The target is dihydrodiol dehydrogenase from Actinomycetes, possibly just one domain of it.

Target sequence: MKPVGEPITVANEFTEVVVQRVDTRNGSRLLITAPRTGQSISLDALEVEALTWQNPRTLAAMVGNSRAPLLPDEPEGRDDGLA

Starting nanobody, numbered sequentially along the chain: QVQLVESGGGPVEAGGSLRLSCAASGRGAEDYNLAWFRQAPGKEREFLSVLYWIIDIPSIADSVKGRFTMSRDPAKITVYLQMNGLKPEDTAVYYCAAALALKNGRYTSSRNLDDWGQGTQVTVSS

Computed backbone of the complex, before any changes:
């Protein structure tokens, strides 16, 4: 993978998030890292576009449950639900 | 896969300092985030820090924040753990670990790290 451009920091008094575009063989992704909590996720273009369709209630639910996914992970022994 | 080789461990007096190194090698080694864990006798592996390689930002565990810092040499694909103010309770085997940077999740859990070094012993005498 290849980073493109400089990382962008989005921060307030509570948290810091660093966004980095990376290019892969399969297209562009956003790598989103929250260093304070050690969380990281990469999103492809379809996943990023999906954010533009969300409404304030969805975003509020995500923020209100900020240390867990809204839908639980798959049972132990498989980890293909987030691809 | 990435191969990880730790170095810099050894005996040290309480209050002293050590710098550990972890060199990553293999095809695509630059695509990995690199982390430090430690394991004291009879305990589970404890997360210490991770360096998010592409953005060059560390995340340090609260238990060692202020005493331990993490840095890198990008030319050598190497991370360092600077340990200051060492205490006898810091005695442990220190492990370097890695996971692909695009892998989602939390690097504070040892289960999310895919590649591990053999470890280096740090022994802090009182």
């Amino acid at each position: 993978m290849k980073p493109v451009g400089e990382p962008i920091t989005v921060a307030n008094e509570f948290t810091e998030v660093v966004v980095q575009r990376v290019d892969t063989r399969n297209g562009s992704r956003l790598l989103i890292t929250a260093p304070r909590t050690g969380q990281s996720i990469s999103l492809d273009a379809l996943e990023v576009e999906a954010l533009t369709w969300q409404n304030p209630r969805t975003l509020a639910a995500m923020v209100g449950n900020s240390r867990a996914p809204l839908l639980p992970d798959e049972p132990e022994g498989r980890d293909d639900g987030l691809a | 896969q990435v191969q990880l080789v730790e170095s810099g461990g050894g005996p040290v007096e309480a209050g002293g300092s050590l710098r550990l190194s972890c060199a990553a090698s293999g095809r695509g080694a630059e695509d990995y985030n690199l982390a430090w864990f430690r394991q004291a006798p009879g305990k589970e592996r404890e997360f210490l820090s991770v360096l998010y390689w592409i953005i060059d930002i560390p995340s340090i565990a609260d238990s060692v924040k202020g005493r331990f810092t993490m840095s890198r040499d990008p030319a050598k694909i190497t991370v360092y753990l600077q340990m200051n103010g060492l205490k006898p309770e810091d005695t442990a085997v220190y492990y370097c670990a890695a996971a692909l940077a695009l892998k989602n999740g939390r690097y504070t859990s040892s289960r999310n790290l895919d590649d591990w070094g053999q470890g280096t012993q740090v022994t802090v005498s009182s």

All structures and binding outcomes here are computed, and none has been tested experimentally.

The first step combined Y52D in the binder's CDR2 with K103I in CDR3. Y52 lay against target T33 and G38 and hydrogen-bonded to the G38 backbone, while K103 only grazed target S40. After these substitutions, the binder was predicted to hold on far more loosely than the starting design. It could not be placed reliably on the target. Trading a broad ring for a small, charged side chain may have hurt, but K103I could also have contributed.

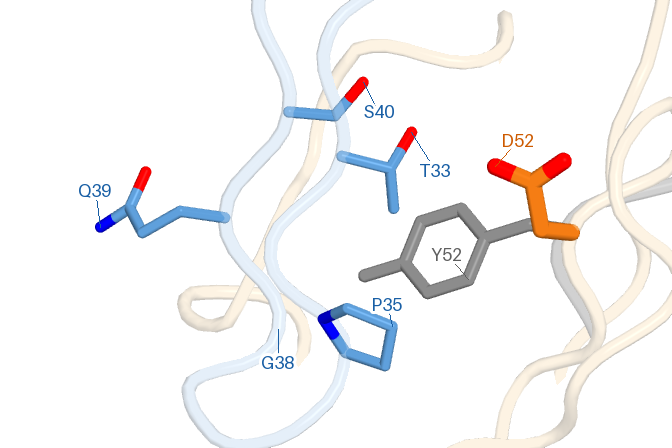
Y52D laid onto the earlier pose near T33, P35 and G38, with the old side chain gray, the new one orange and target residues blue. Each close-up shows one of several predicted models, with close polar atoms joined by dashes; only those that persist from model to model count as bonds in the text.

Next came Y107F in CDR3, where the tyrosine had brushed target G38. The variant was predicted to perform better than the starting design and was kept. F107 made a backbone-to-backbone hydrogen bond with G38 and rested on S40, while binder I54 and L102 reached target L31, although some other contacts were lost. Removing the hydroxyl may have let the loop settle closer to the target strand.

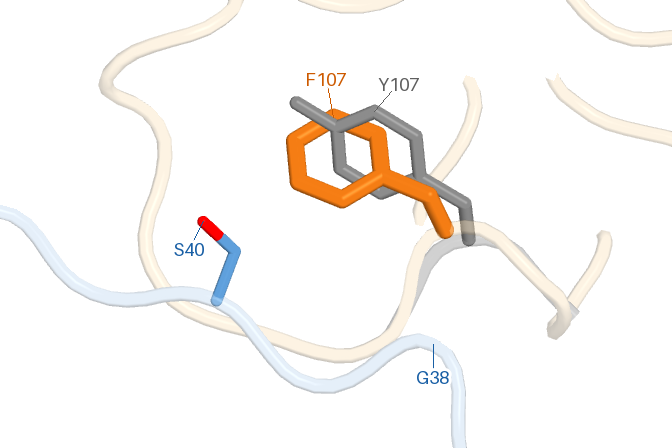
Y107F with target G38 and S40.

Y52R was then paired with T108V in CDR3. Y52 now sat against target T33 and P35, and T108 lightly touched target T37 and G38. The modelled grip was far looser than before, with no dependable binding position. A flexible, charged arginine probably covers this uncharged patch poorly, though its effect was not separated from that of T108V.

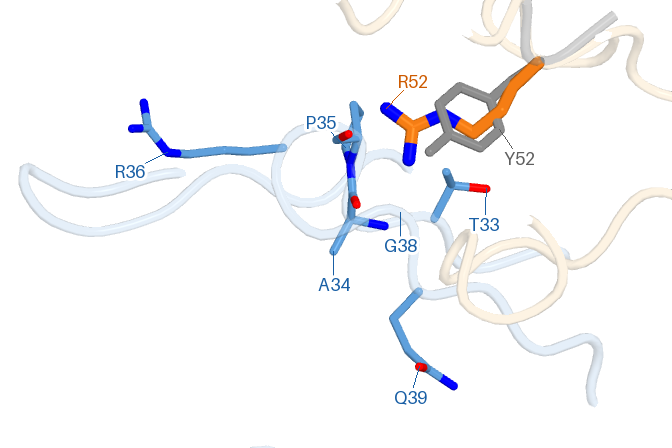
Y52R laid onto the earlier pose near target T33, P35 and G38.

The following step joined Y52T to N104R in CDR3. The tyrosine had covered target T33 and P35, and the asparagine had leaned on target I41. The binder was expected to hold on more loosely than the best design so far. T52 only skimmed L31 and T33. R104 kept I41, hydrogen-bonded to the S42 backbone and formed a salt bridge with E47, but also approached the target's positive R29. That repulsion, the missing ring or both may have outweighed the gains.

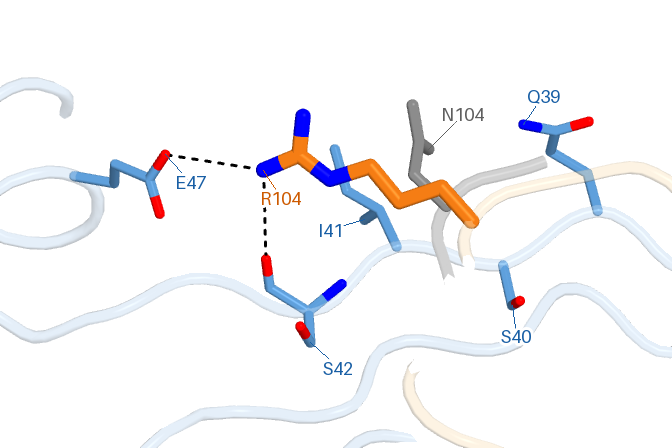
N104R with target I41, S42 and E47.

Y52W and I55W enlarged two CDR2 side chains together. Y52 had contacted target T33 and P35, and I55 had contacted P7, V18, Q20 and T33. In the prediction, this variant outperformed the best design so far, and both substitutions were carried forward. W52 added G38 to its contacts, while W55 added L31 and a hydrogen bond to Q20. Tryptophan offers a wide face plus a hydrogen-bond donor, which plausibly suits this partly polar surface, but neither substitution can take the credit alone.

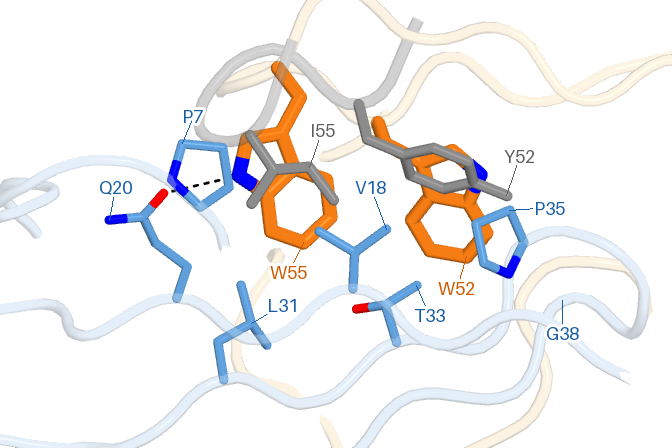
I55W and Y52W with target P7, V18, Q20, L31, T33, P35 and G38.

L102S altered a CDR3 leucine that touched target M1, L31 and S42 and hydrogen-bonded to S42 through its own backbone. The predicted grip was much looser than before, and no convincing bound arrangement emerged. Serine has the same backbone groups, so the likely loss was the leucine's hydrophobic bulk against M1 and L31.

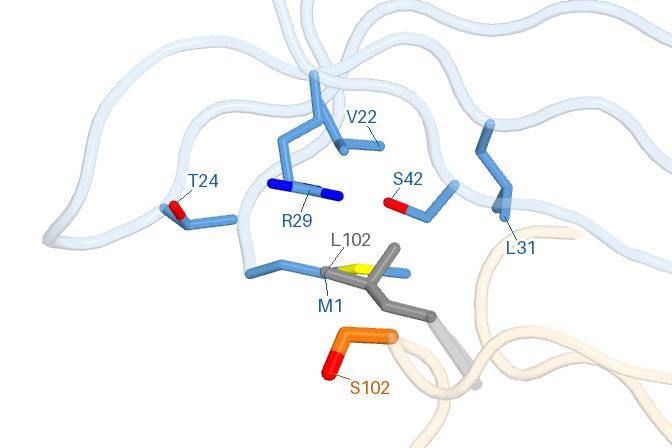
L102S with target M1, L31 and S42.

Another step combined L102I with R106F, also in CDR3. L102 had nestled against target M1, L31 and S42, whereas R106 only grazed T37, G38 and Q39. The binder was modelled as holding on far more loosely than the best design so far, and its placement was uncertain. Isoleucine branches closer to the backbone than leucine and may fit badly, but R106F could equally have been responsible.

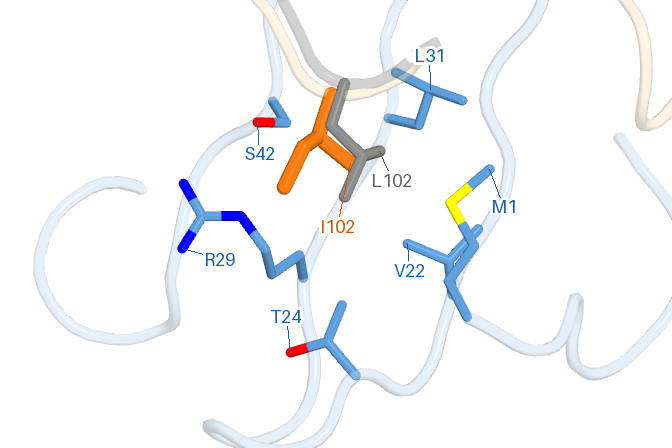
L102I with target M1, L31 and S42.

W52H came with N104T. The tryptophan had spanned target T33, P35 and G38, and the asparagine had touched target I41. Computed performance was far worse than for the best design so far, with no trustworthy pose. Histidine's smaller, more polar ring may not replace tryptophan, although threonine could also have disturbed CDR3.

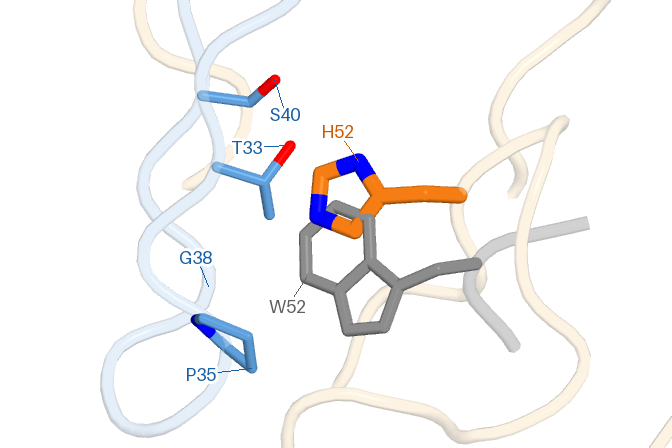
W52H with target T33, P35 and G38.

W52L was tried alone, removing the ring that covered target T33, P35 and G38. The expected grip was far looser than before. Leucine kept T33 and P35 but lost G38. This isolated change suggests that hydrophobicity is not enough at position 52, and that a large, flat side chain matters.

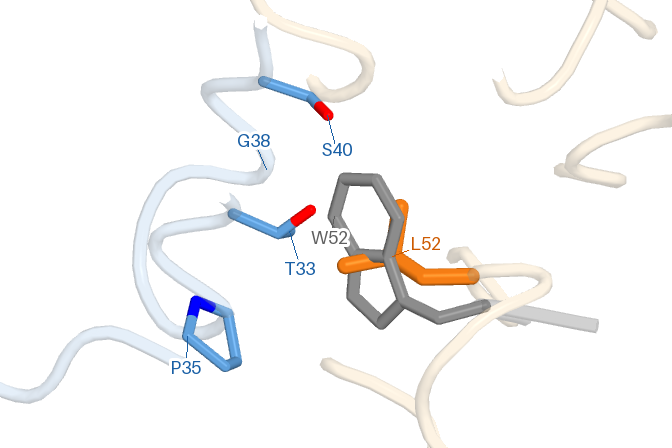
W52L with target T33, P35 and G38.

L102D put a negative charge where the leucine had met target M1, L31 and S42. The binder was predicted to hold on much more loosely than the best design so far, and it found no reliable position. Aspartate probably both underfills this site and pays for shedding water beside nonpolar groups.

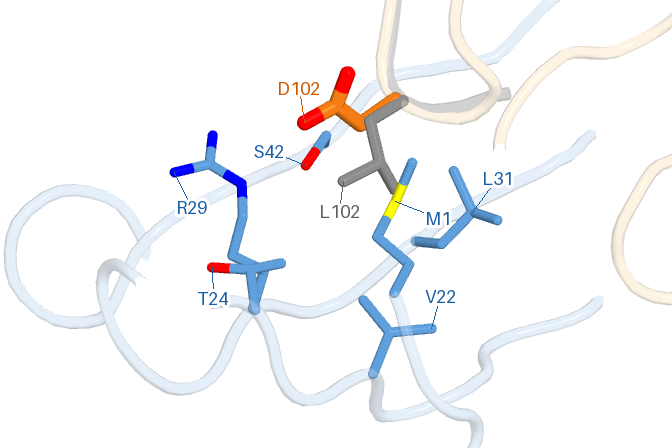
L102D with target M1, L31 and S42.

G105A added a methyl group to a CDR3 glycine whose backbone hydrogen-bonded to the backbone of target S40. The variant performed far worse in the model than the best design so far, and its binding mode was unresolved. The close backbone approach may leave no room for a side chain, or require a conformation that only glycine adopts easily.

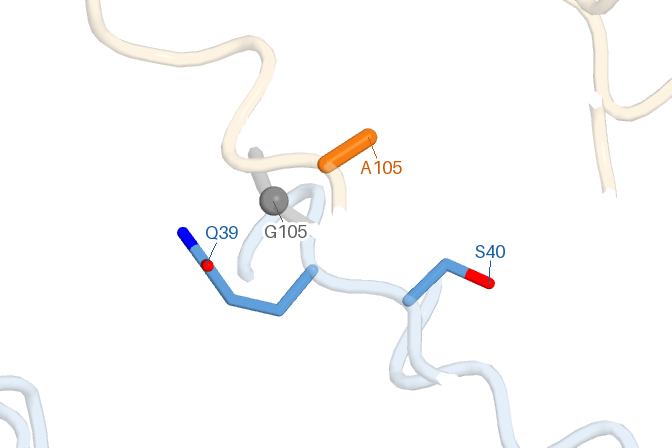
G105A with target Q39 and S40.

W52L was then combined with W55V. W52 had covered target T33, P35 and G38, while W55 had touched P7, V18, Q20, L31 and T33 and hydrogen-bonded to Q20. The predicted grip was looser than before. L52 retained T33 and P35, and V55 reached only V18 and Q20, without the hydrogen bond. Yet the drop was milder than with W52L alone, perhaps because binder I54 gained contacts with target V22 and L31. This step therefore did not show that position 55 must be tryptophan.

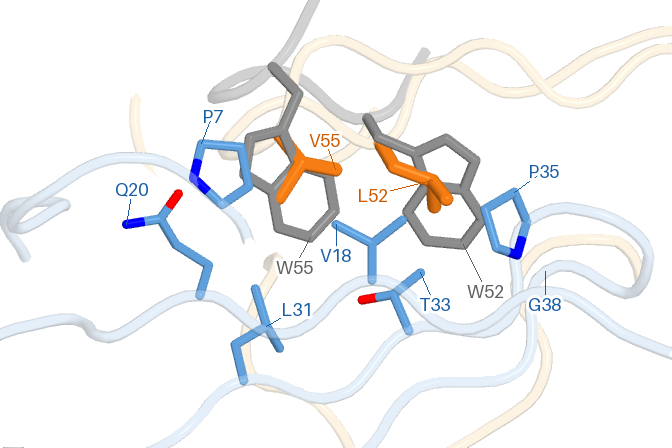
W55V and W52L with target V18, Q20, T33, P35 and G38.

G105V placed a branched side chain at the glycine that paired with the target's S40 backbone. The binder was expected to hold on far more loosely than the best design so far. V105 made no lasting target contact and the pose shifted, costing binder W55 its hydrogen bond to Q20 and L102 its contact with L31. As with alanine, crowding or backbone strain was the likely cause.

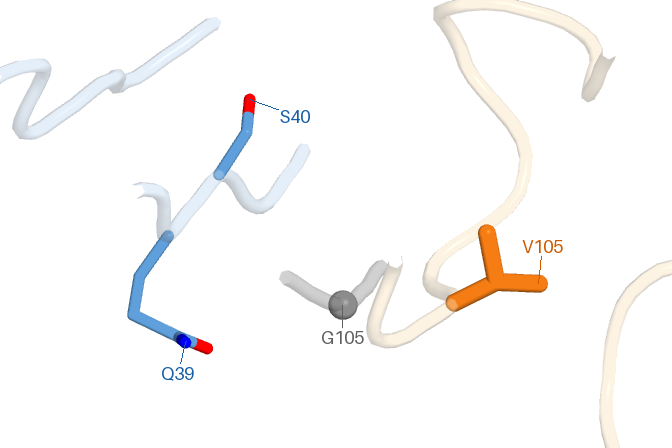
G105V with target Q39 and S40.

L102V shortened the leucine that contacted target M1, L31 and S42. Its predicted performance was far below that of the best design so far. Valine kept only M1, and the backbone hydrogen bond from position 102 to S42 disappeared, as did the W55 bond to target Q20. Together with the other replacements here, this suggests that leucine's reach and shape matter as well as its hydrophobicity.

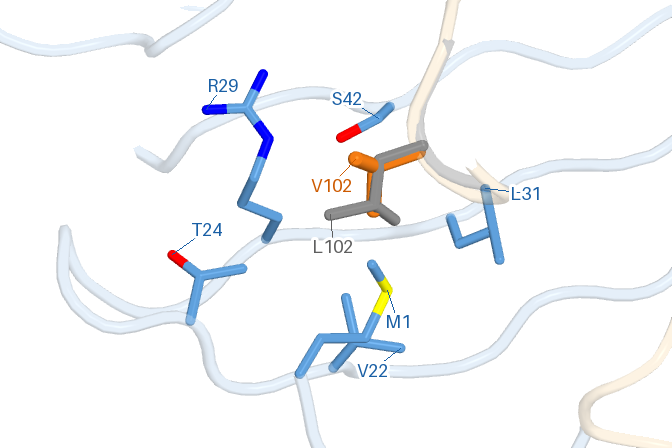
L102V with target M1, L31 and S42.

G28D changed a CDR1 glycine that had no persistent contact with the target. The modelled grip was tighter than before, and the substitution was kept. D28 made no persistent contact either, though binder L102 gained target V22. The contacts do not really explain the gain, which might reflect loop shape or longer-range electrostatics.

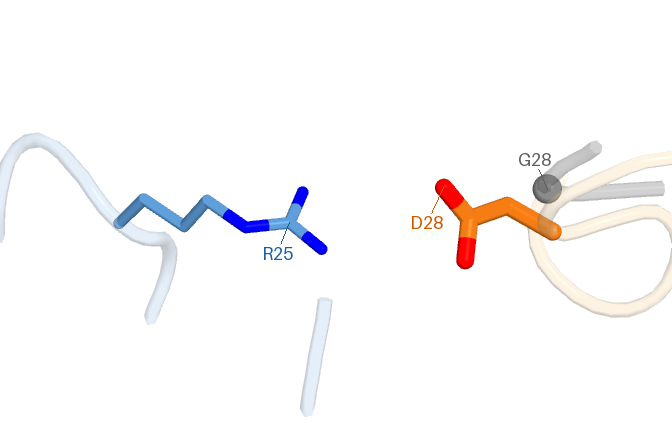
G28D with target R25.

D31H replaced a CDR1 aspartate that hydrogen-bonded to the backbone of target M1. The binder was predicted to hold on more loosely than the best design so far. H31 kept that bond and also lay against M1, while binder W52 gained target S40 and I54 gained P3. These added contacts do not account for the decline, but losing the negative charge might.

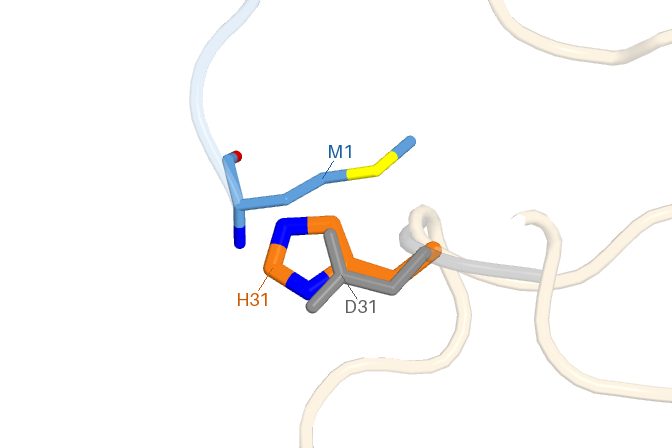
D31H with target M1.

D31Q swapped the same aspartate, bonded to the target's M1 backbone, for a longer, neutral amide. Computed performance was far worse than for the best design so far. Q31 also preserved the hydrogen bond and rested against M1, so again the contacts offered no explanation. Both results would fit a preference for a short, acidic side chain near the target chain's amino terminus.

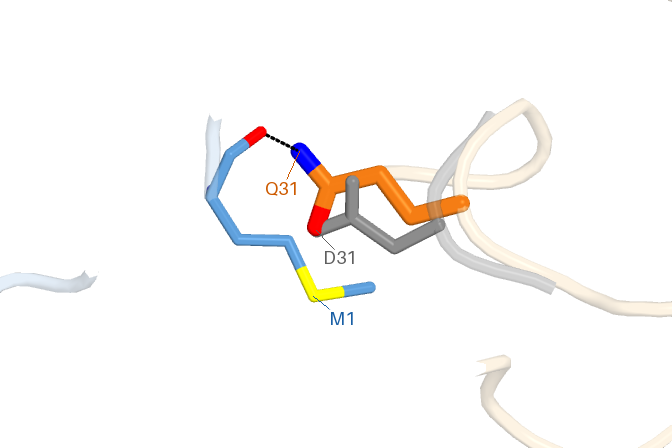
D31Q with target M1.

The best design overall carried G28D, Y52W, I55W and Y107F. It was predicted to bind far better than the starting nanobody, with moderate confidence in the modelled interface.

Final sequence: QVQLVESGGGPVEAGGSLRLSCAASGRDAEDYNLAWFRQAPGKEREFLSVLWWIWDIPSIADSVKGRFTMSRDPAKITVYLQMNGLKPEDTAVYYCAAALALKNGRFTSSRNLDDWGQGTQVTVSS

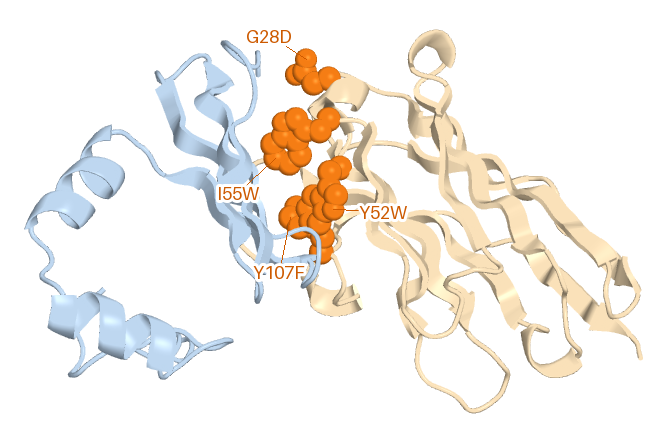
The final complex, with the target pale blue, the binder pale orange and side chains that differ from the start as orange spheres.

For this target, the predictions favor a CDR3 that hydrogen-bonds along the stretch from target T37 to S42. That means keeping glycine at binder position 105 against S40, phenylalanine rather than tyrosine at 107, and leucine at 102 against target M1, V22, L31 and S42. In CDR2, they favor a large aromatic at 52 over target T33, P35 and G38. Tryptophan at 55 covered the area around target V18, Q20 and L31 well, though its own contribution remains unsettled. In CDR1, they favor aspartate at 31 beside target M1 and, for less clear reasons, at 28. They argue against any residue larger than glycine at 105, shorter or polar side chains at 102, smaller or charged ones at 52, and giving up the acid at 31.